# A minibinder at the surface of chum salmon cystatin

The starting design was a 64-residue, three-helix minibinder modelled against cystatin from Oncorhynchus keta.

Target sequence: GLVGGPMDANMNDQGTRDALQFAVVEHNKKTNDMFVRQVAKVVNAQKQVVSGMKYIFTVQMGRTPCRKGGVEKICSVHKDPQMAVPYKCTFEVWSRPWMSDIQMVKNQCES

Starting binder: NREPTDEELFAPLKRAADKAKEKGLEDKFDEIMKRVIAIAVKEGIEDLEEFFEKVEEVVKEIQQ

Computed backbone of the complex, before any changes:
């Protein structure tokens, strides 16, 4: 329903795409890896009406050949898992676009 | 039965925020939404216009 719990988020919706991109940027700020990680797979995407919209993403993150602050032209996740070193994360993003307010409220990954 | 798009949900949320601001209750917007969501869950409200009607009711109640 409209409220009372999460509903499916559609990755074709701009608000959903923007929220995930924000989460990826915030995630990369906190990793110790010199390489940028990107979403290799969206395992699940949900959204929930609160005071605004709360997005809940379960994703696999993978390493790219792009260095943080670098100038590499291709930033796709490595196809070889030994290079990609994938791990699973849950991101939660609270978004109120009409106020230009977007915040990362959960960034939890497999240890 | 299809889930609402993000844009379909943002419009009534923005309307609610604008209504609270219009009535001088911007600082209570989170409280208003918490009360409206609780009512909507209890009453099984799934229609976006009905949801906004509850926002207006709660705003009027707090103003008094």
């Amino acid at each position: 329903g409209l409220v009372g719990g999460p509903m499916d988020a559609n990755m074709n919706d701009q608000g959903t795409r923007d929220a995930l991109q924000f989460a990826v940027v915030e995630h990369n700020k906190k990793t110790n890896d010199m390489f940028v990680r990107q979403v290799a797979k969206v395992v699940n995407a949900q959204k929930q009406v609160v005071s605004g919209m709360k997005y809940i993403f379960t994703v696999q993150m993978g390493r790219t050949p792009c260095r943080k602050g670098g100038v590499e032209k291709i930033c796709s996740v490595h196809k070889d898992p030994q290079m990609a070193v994938p791990y699973k994360c849950t991101f939660e993003v609270w978004s109120r676009p009409w106020m230009s307010d977007i915040q990362m409220v959960k960034n939890q990954c497999e240890s | 039965n299809r889930e609402p798009t993000d844009e379909e949900l943002f419009a009534p949320l923005k309307r609610a925020a604008d209504k609270a601001k219009e009535k001088g209750l911007e600082d209570k917007f989170d409280e208003i939404m918490k009360r409206v969501i609780a009512i909507a869950v209890k009453e099984g409200i799934e229609d976006l216009e009905e949801f906004f009607e509850k926002v207006e009711e709660v705003v009027k109640e707090i103003q008094q």

On the binder's first helix, Asp6 formed a salt bridge with target Lys47 and hydrogen bonds with Thr16 and Tyr55. Binder Leu9 lay against target Met7, Lys47, Val49 and Met53, while binder Phe10, Leu13 and Lys14 gathered around target Trp98. On the second helix, Asp30 hydrogen-bonded to target Ser51 and paired with Arg96, and Ile37 covered target Val3, Val49 and Val50. The third helix brought Phe51 against the target's N-terminal segment.

All structures and outcomes here were computed, with a prediction rather than an assay deciding each comparison. Each trial modified the best design so far, called the incumbent.

## The first helix and its neighbours

In trial 1, Phe10Ile + Asp47Ile left the binder on par with the incumbent in predicted binding. Ile10 kept target Met53 and Pro97 but lost Trp98. In the binder's loop, Asp47 had only grazed target Leu2, whereas Ile47 nestled against the N-terminal segment and Val49 and made a backbone hydrogen bond with Gly1. Gain and loss may have cancelled, and neither substitution was kept.

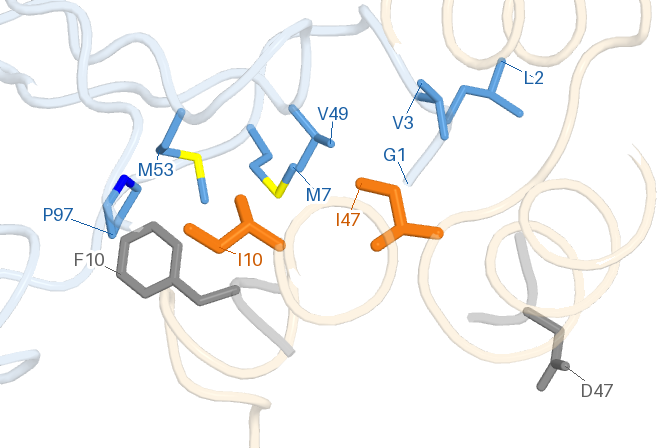
Phe10Ile + Asp47Ile near target Leu2, Val3, Met53 and Pro97, with old side chains gray, new ones orange and target residues blue. Throughout, dashed lines are the polar contacts of just the one model drawn; only those that persist from model to model count as bonds in the text.

As far as predicted binding went, Asp6Val + Ile37Leu in trial 2 was severely detrimental. The binder could no longer be placed reliably. Valine cannot reproduce aspartate's salt bridge or side-chain hydrogen bonds, a plausible cause, although altered packing at position 37 may have contributed.

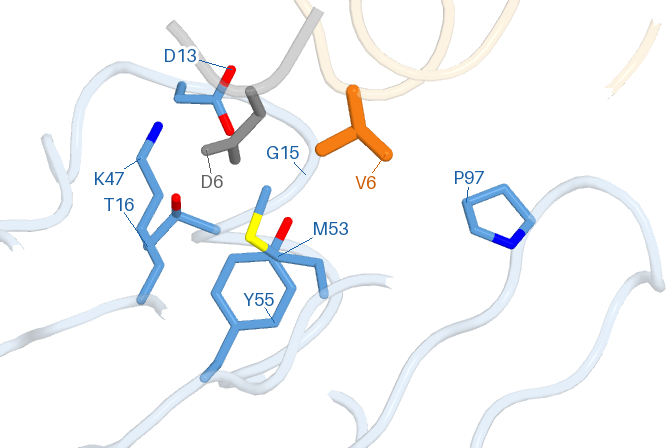
Asp6Val beside target Asp13, Thr16, Lys47 and Tyr55.

Trial 3 introduced Asp6Lys + Asp30Leu: predicted binding deteriorated sharply. No dependable arrangement emerged. In the original geometry, Lys6 would have faced the like charge of target Lys47, and Leu30 would have offered nothing polar to target Ser51 or Arg96. Either could have mattered.

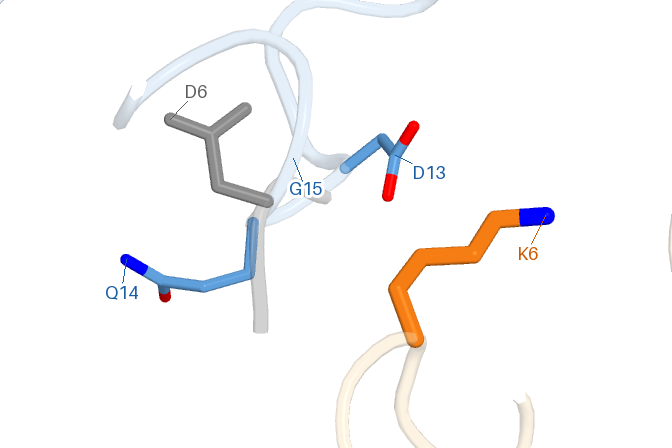
Asp6Lys near target Asp13, Gln14 and Gly15, with the old binder laid onto the new pose.

Leu9Tyr, in trial 4, was predicted to reduce affinity greatly compared with the incumbent. The binding mode became uncertain, suggesting that this design could not readily fit a larger, hydroxyl-bearing ring where leucine had met target Met7, Val49 and Met53.

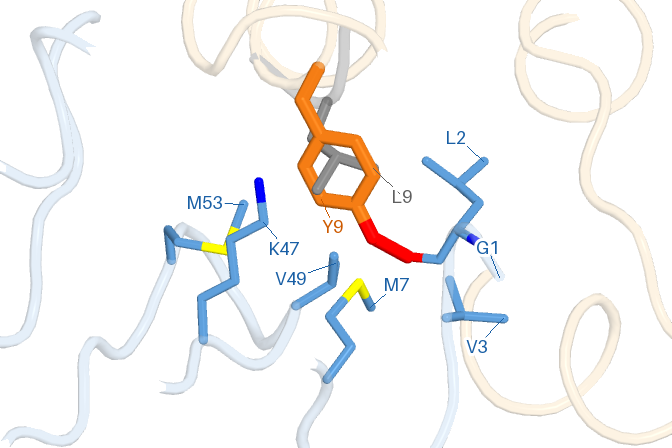
Leu9Tyr among target Leu2, Met7, Lys47, Val49 and Met53.

## The second helix and the following loop

In trial 5, Lys14Trp + Asp30Gln made a binder comparable to the incumbent in modelled binding, and was not retained. The pose shifted. Where lysine had touched only target Trp98, Trp14 also reached Gly52, Met53 and Pro97. Gln30 rested against target Ser51 without the former hydrogen bond or Arg96 salt bridge. Broader packing may have offset the polar losses.

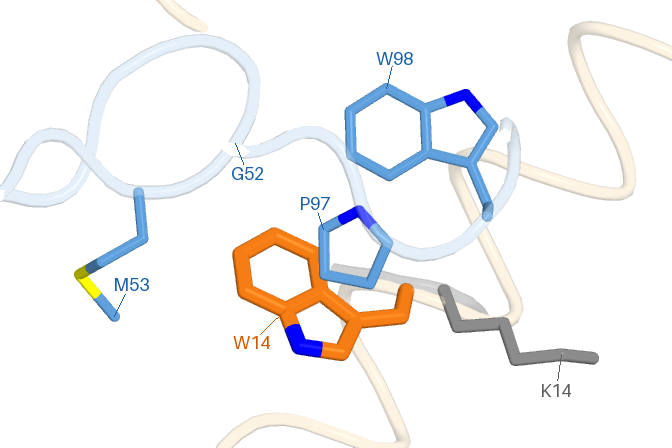
Lys14Trp with target Gly52, Met53, Pro97 and Trp98.

For computed binding, Asp30Ser in trial 6 was highly detrimental. This substitution alone left the complex without a trustworthy pose. Serine is shorter than aspartate and uncharged, so it probably could not engage target Ser51 and Arg96 in the same way. The longer glutamine had at least reached Ser51, albeit with Trp14 present.

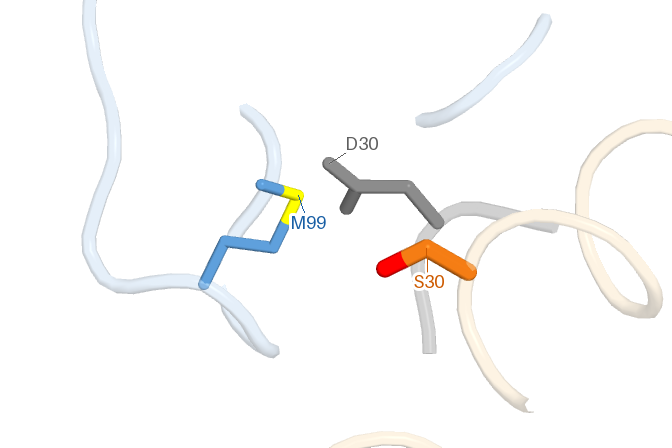
Asp30Ser near target Met99, with the old binder superimposed on the new pose.

Trial 7 brought Ile45Val: predicted binding held steady. Isoleucine had merely brushed target Leu2 and Val3. Val45 made a backbone hydrogen bond with Leu2, and binder Glu46 bonded to the backbone of target Gly1, but these loop contacts apparently added little. The incumbent stayed.

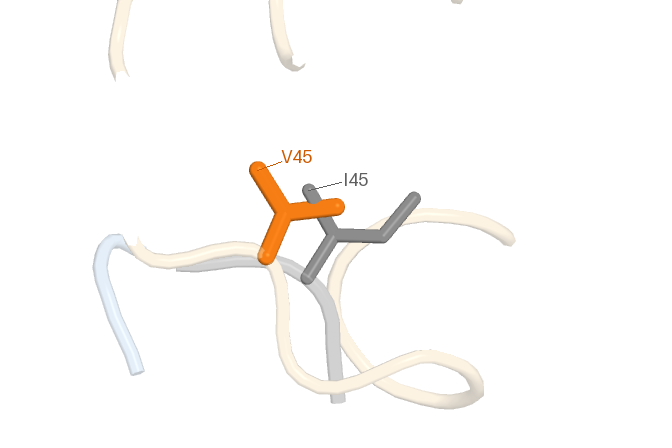
Ile45Val, with no target residue close enough to be drawn.

Asp30Trp + Asp47Glu, in trial 8, was expected to weaken affinity drastically. No convincing placement was found. A bulky indole replacing the polar partner of target Ser51 and Arg96 seemed a likelier cause than the conservative loop substitution, but the two were not separated.

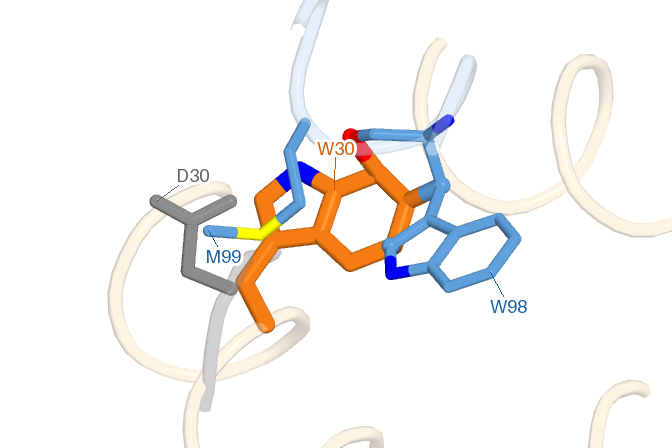
Asp30Trp near target Trp98 and Met99, with the old binder overlaid on the new pose.

In trial 9, Phe29His made the binder inferior to the incumbent in predicted binding. Phenylalanine had skimmed target Ser51, and histidine made only glancing contact with Ser51, Arg96, Trp98 and Met99. These contacts did not explain the decline.

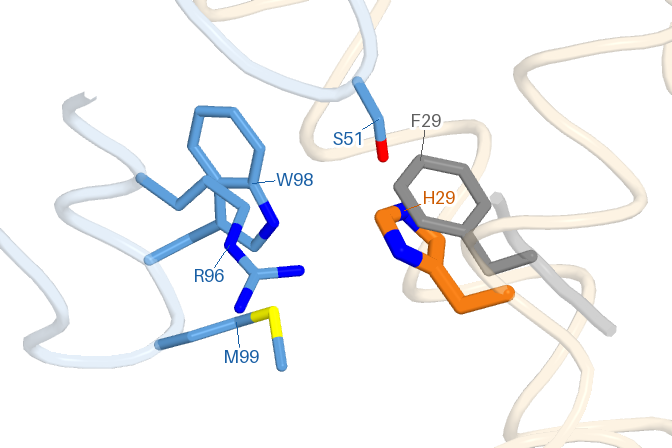
Phe29His with target Ser51, Arg96, Trp98 and Met99.

## Facing target Trp98 and Met7

As far as modelled binding went, Ala17His + Asp47Thr in trial 10 was beneficial, and this design became the incumbent. Alanine had scarcely reached target Trp98, whereas His17 hydrogen-bonded to it and packed against both it and Met99. Binder Phe29 also met Trp98. Thr47, like aspartate, remained marginal to target Leu2, so the contacts pointed toward histidine, although its effect was not isolated.

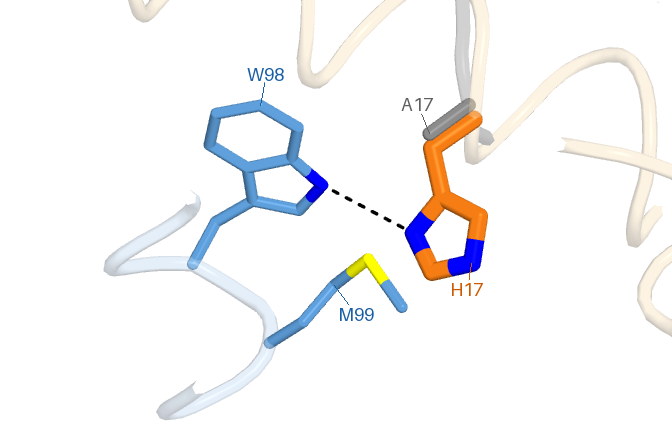
Ala17His beside target Trp98 and Met99.

Trial 11 applied His17Met + Thr47Asp: predicted binding deteriorated steeply versus the new incumbent. The binder's position became unreliable. Methionine lacks histidine's ring and hydrogen-bonding nitrogens, which may explain the loss, though position 47 reverted at the same time.

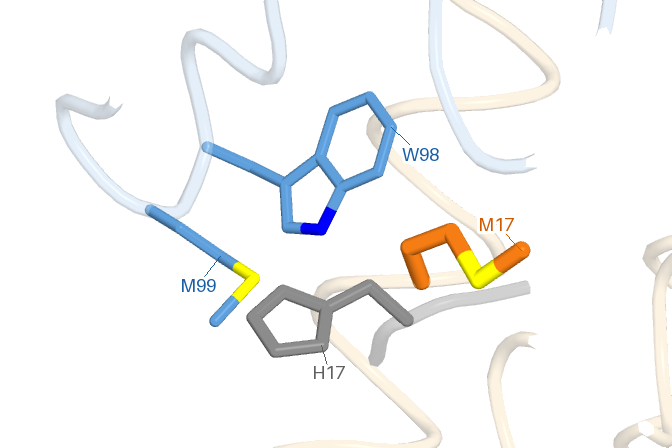
His17Met beside target Trp98 and Met99.

Leu9Tyr, tried on this incumbent in trial 12, was predicted to reduce affinity, though with some doubt. Tyr9 kept target Met7, Val49 and Met53 and exchanged Lys47 for Leu2, while binder Pro4 lost its backbone hydrogen bond to target Lys47. The ring was accommodated, but apparently without repaying what it displaced.

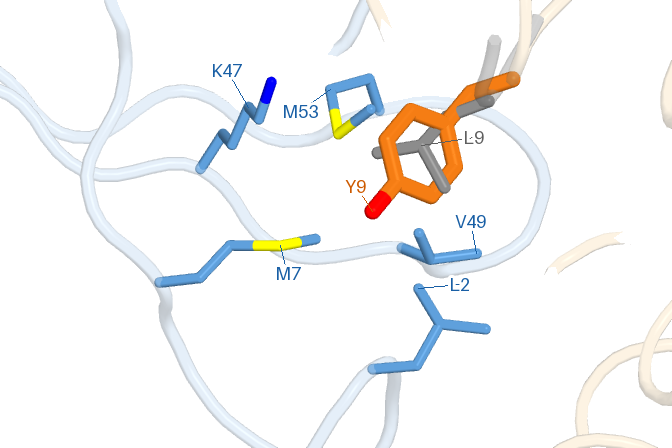
Leu9Tyr with target Leu2, Met7, Lys47, Val49 and Met53.

In trial 13, His17Asn probably made the binder inferior in computed binding. Asparagine preserved the hydrogen bond and packing with target Trp98 but lost Met99, hinting that histidine's size mattered alongside its polarity. His17 was retained.

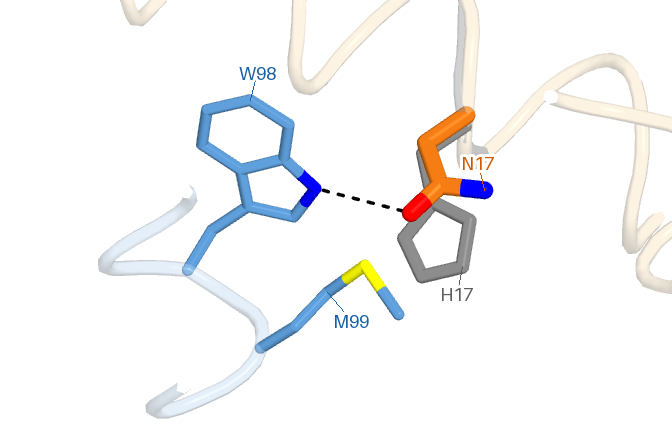
His17Asn next to target Trp98 and Met99.

## In and behind the contact surface

For predicted binding, Val36Ala in trial 14 was beneficial, and it was carried forward. Neither residue made persistent contact with the target. Elsewhere, binder Asp30 gained packing with target Ser51, while binder Pro4 and Phe29 lost target Met7 and Trp98, respectively. Alanine favors helices and may have let the binder settle differently, but the contacts offered no clear explanation.

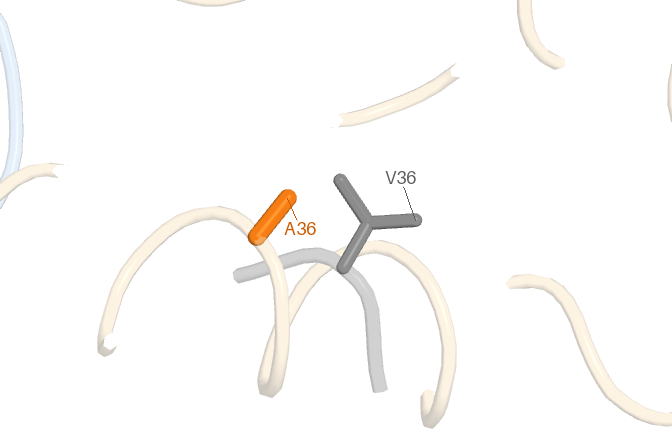
Val36Ala, with no target residue near enough to be shown.

Trial 15 combined Leu9Tyr + Pro12Val: predicted binding improved, and both entered the incumbent. As in trial 12, Tyr9 packed against target Leu2, Met7, Val49 and Met53, and binder Pro4 lost its bond to target Lys47. This time, however, the tyrosine also hydrogen-bonded to the Leu2 backbone. Position 12 had no lasting target contact before or after. Removing a helical proline may have helped orient the ring, but Val12 was never tested alone, and Ala36 was also new since trial 12.

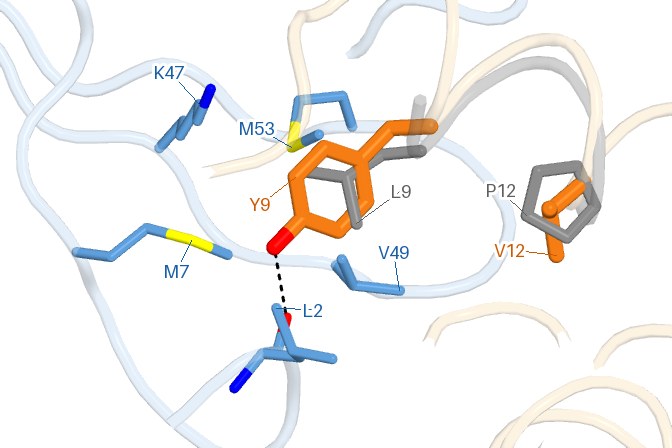
Leu9Tyr + Pro12Val with target Leu2, Met7, Lys47, Val49 and Met53.

His17Lys + Thr47Phe, in trial 16, was predicted to reduce affinity compared with the incumbent. Lys17 gave up histidine's contacts with target Trp98 and Met99 and placed a positive charge near Arg96, presumably an unfavorable exchange. Phe47 remained as peripheral to target Leu2 as threonine had been, and its share of the loss was unknown.

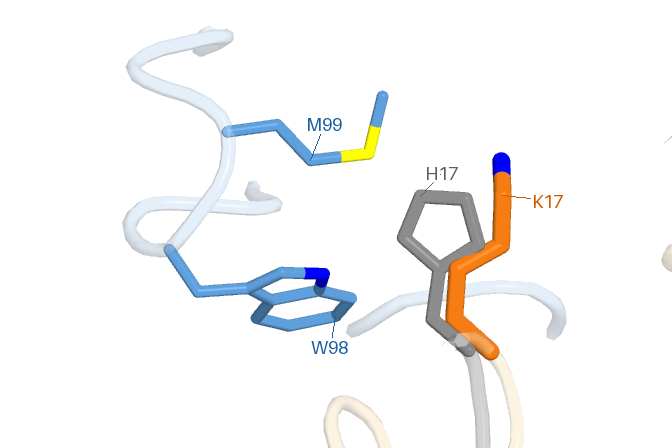
His17Lys near target Trp98 and Met99.

## The whole interface

The best design came from trial 15 and carried Leu9Tyr + Pro12Val + Ala17His + Val36Ala + Asp47Thr. Its predicted binding was far better than that of the starting design, and its interface was modelled with confidence.

Final binder: NREPTDEEYFAVLKRAHDKAKEKGLEDKFDEIMKRAIAIAVKEGIETLEEFFEKVEEVVKEIQQ

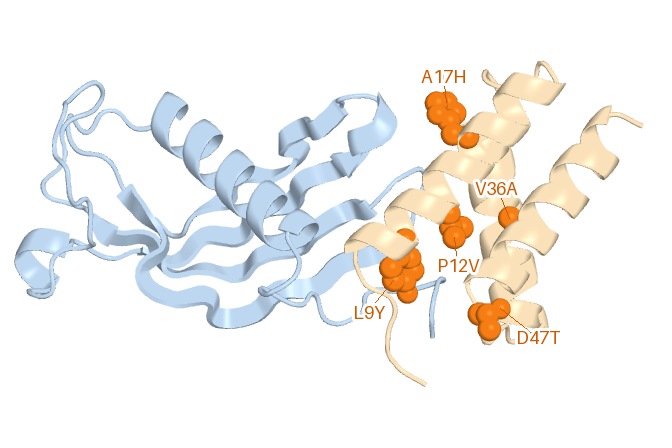
The final complex, with the target pale blue, the binder pale orange and side chains that differ from the start as orange spheres.

The predictions favored a binder with polar anchors around a hydrophobic face. The anchors were aspartate at position 6, facing target Thr16, Lys47 and Tyr55, and aspartate at 30, hydrogen-bonded to target Ser51, although its Arg96 salt bridge was absent from the final model. Phe10 and Leu13 supplied nonpolar packing around target Trp98, and Ile37, Val41 and Phe51 did so around target Val3. At position 17, the preferred residue was histidine, whose ring could hydrogen-bond to Trp98 and also reach Met99.

Away from the target, alanine was favored over valine at 36. Tyrosine at 9 was favored only in the design that also had Val12 and Ala36, leaving leucine the safer choice otherwise. The predictions argued against serine at 30, histidine at 29 and probably asparagine at 17. On the weaker evidence of paired substitutions, they also discouraged valine or lysine at 6, large hydrophobic residues at 30, and methionine or lysine at 17.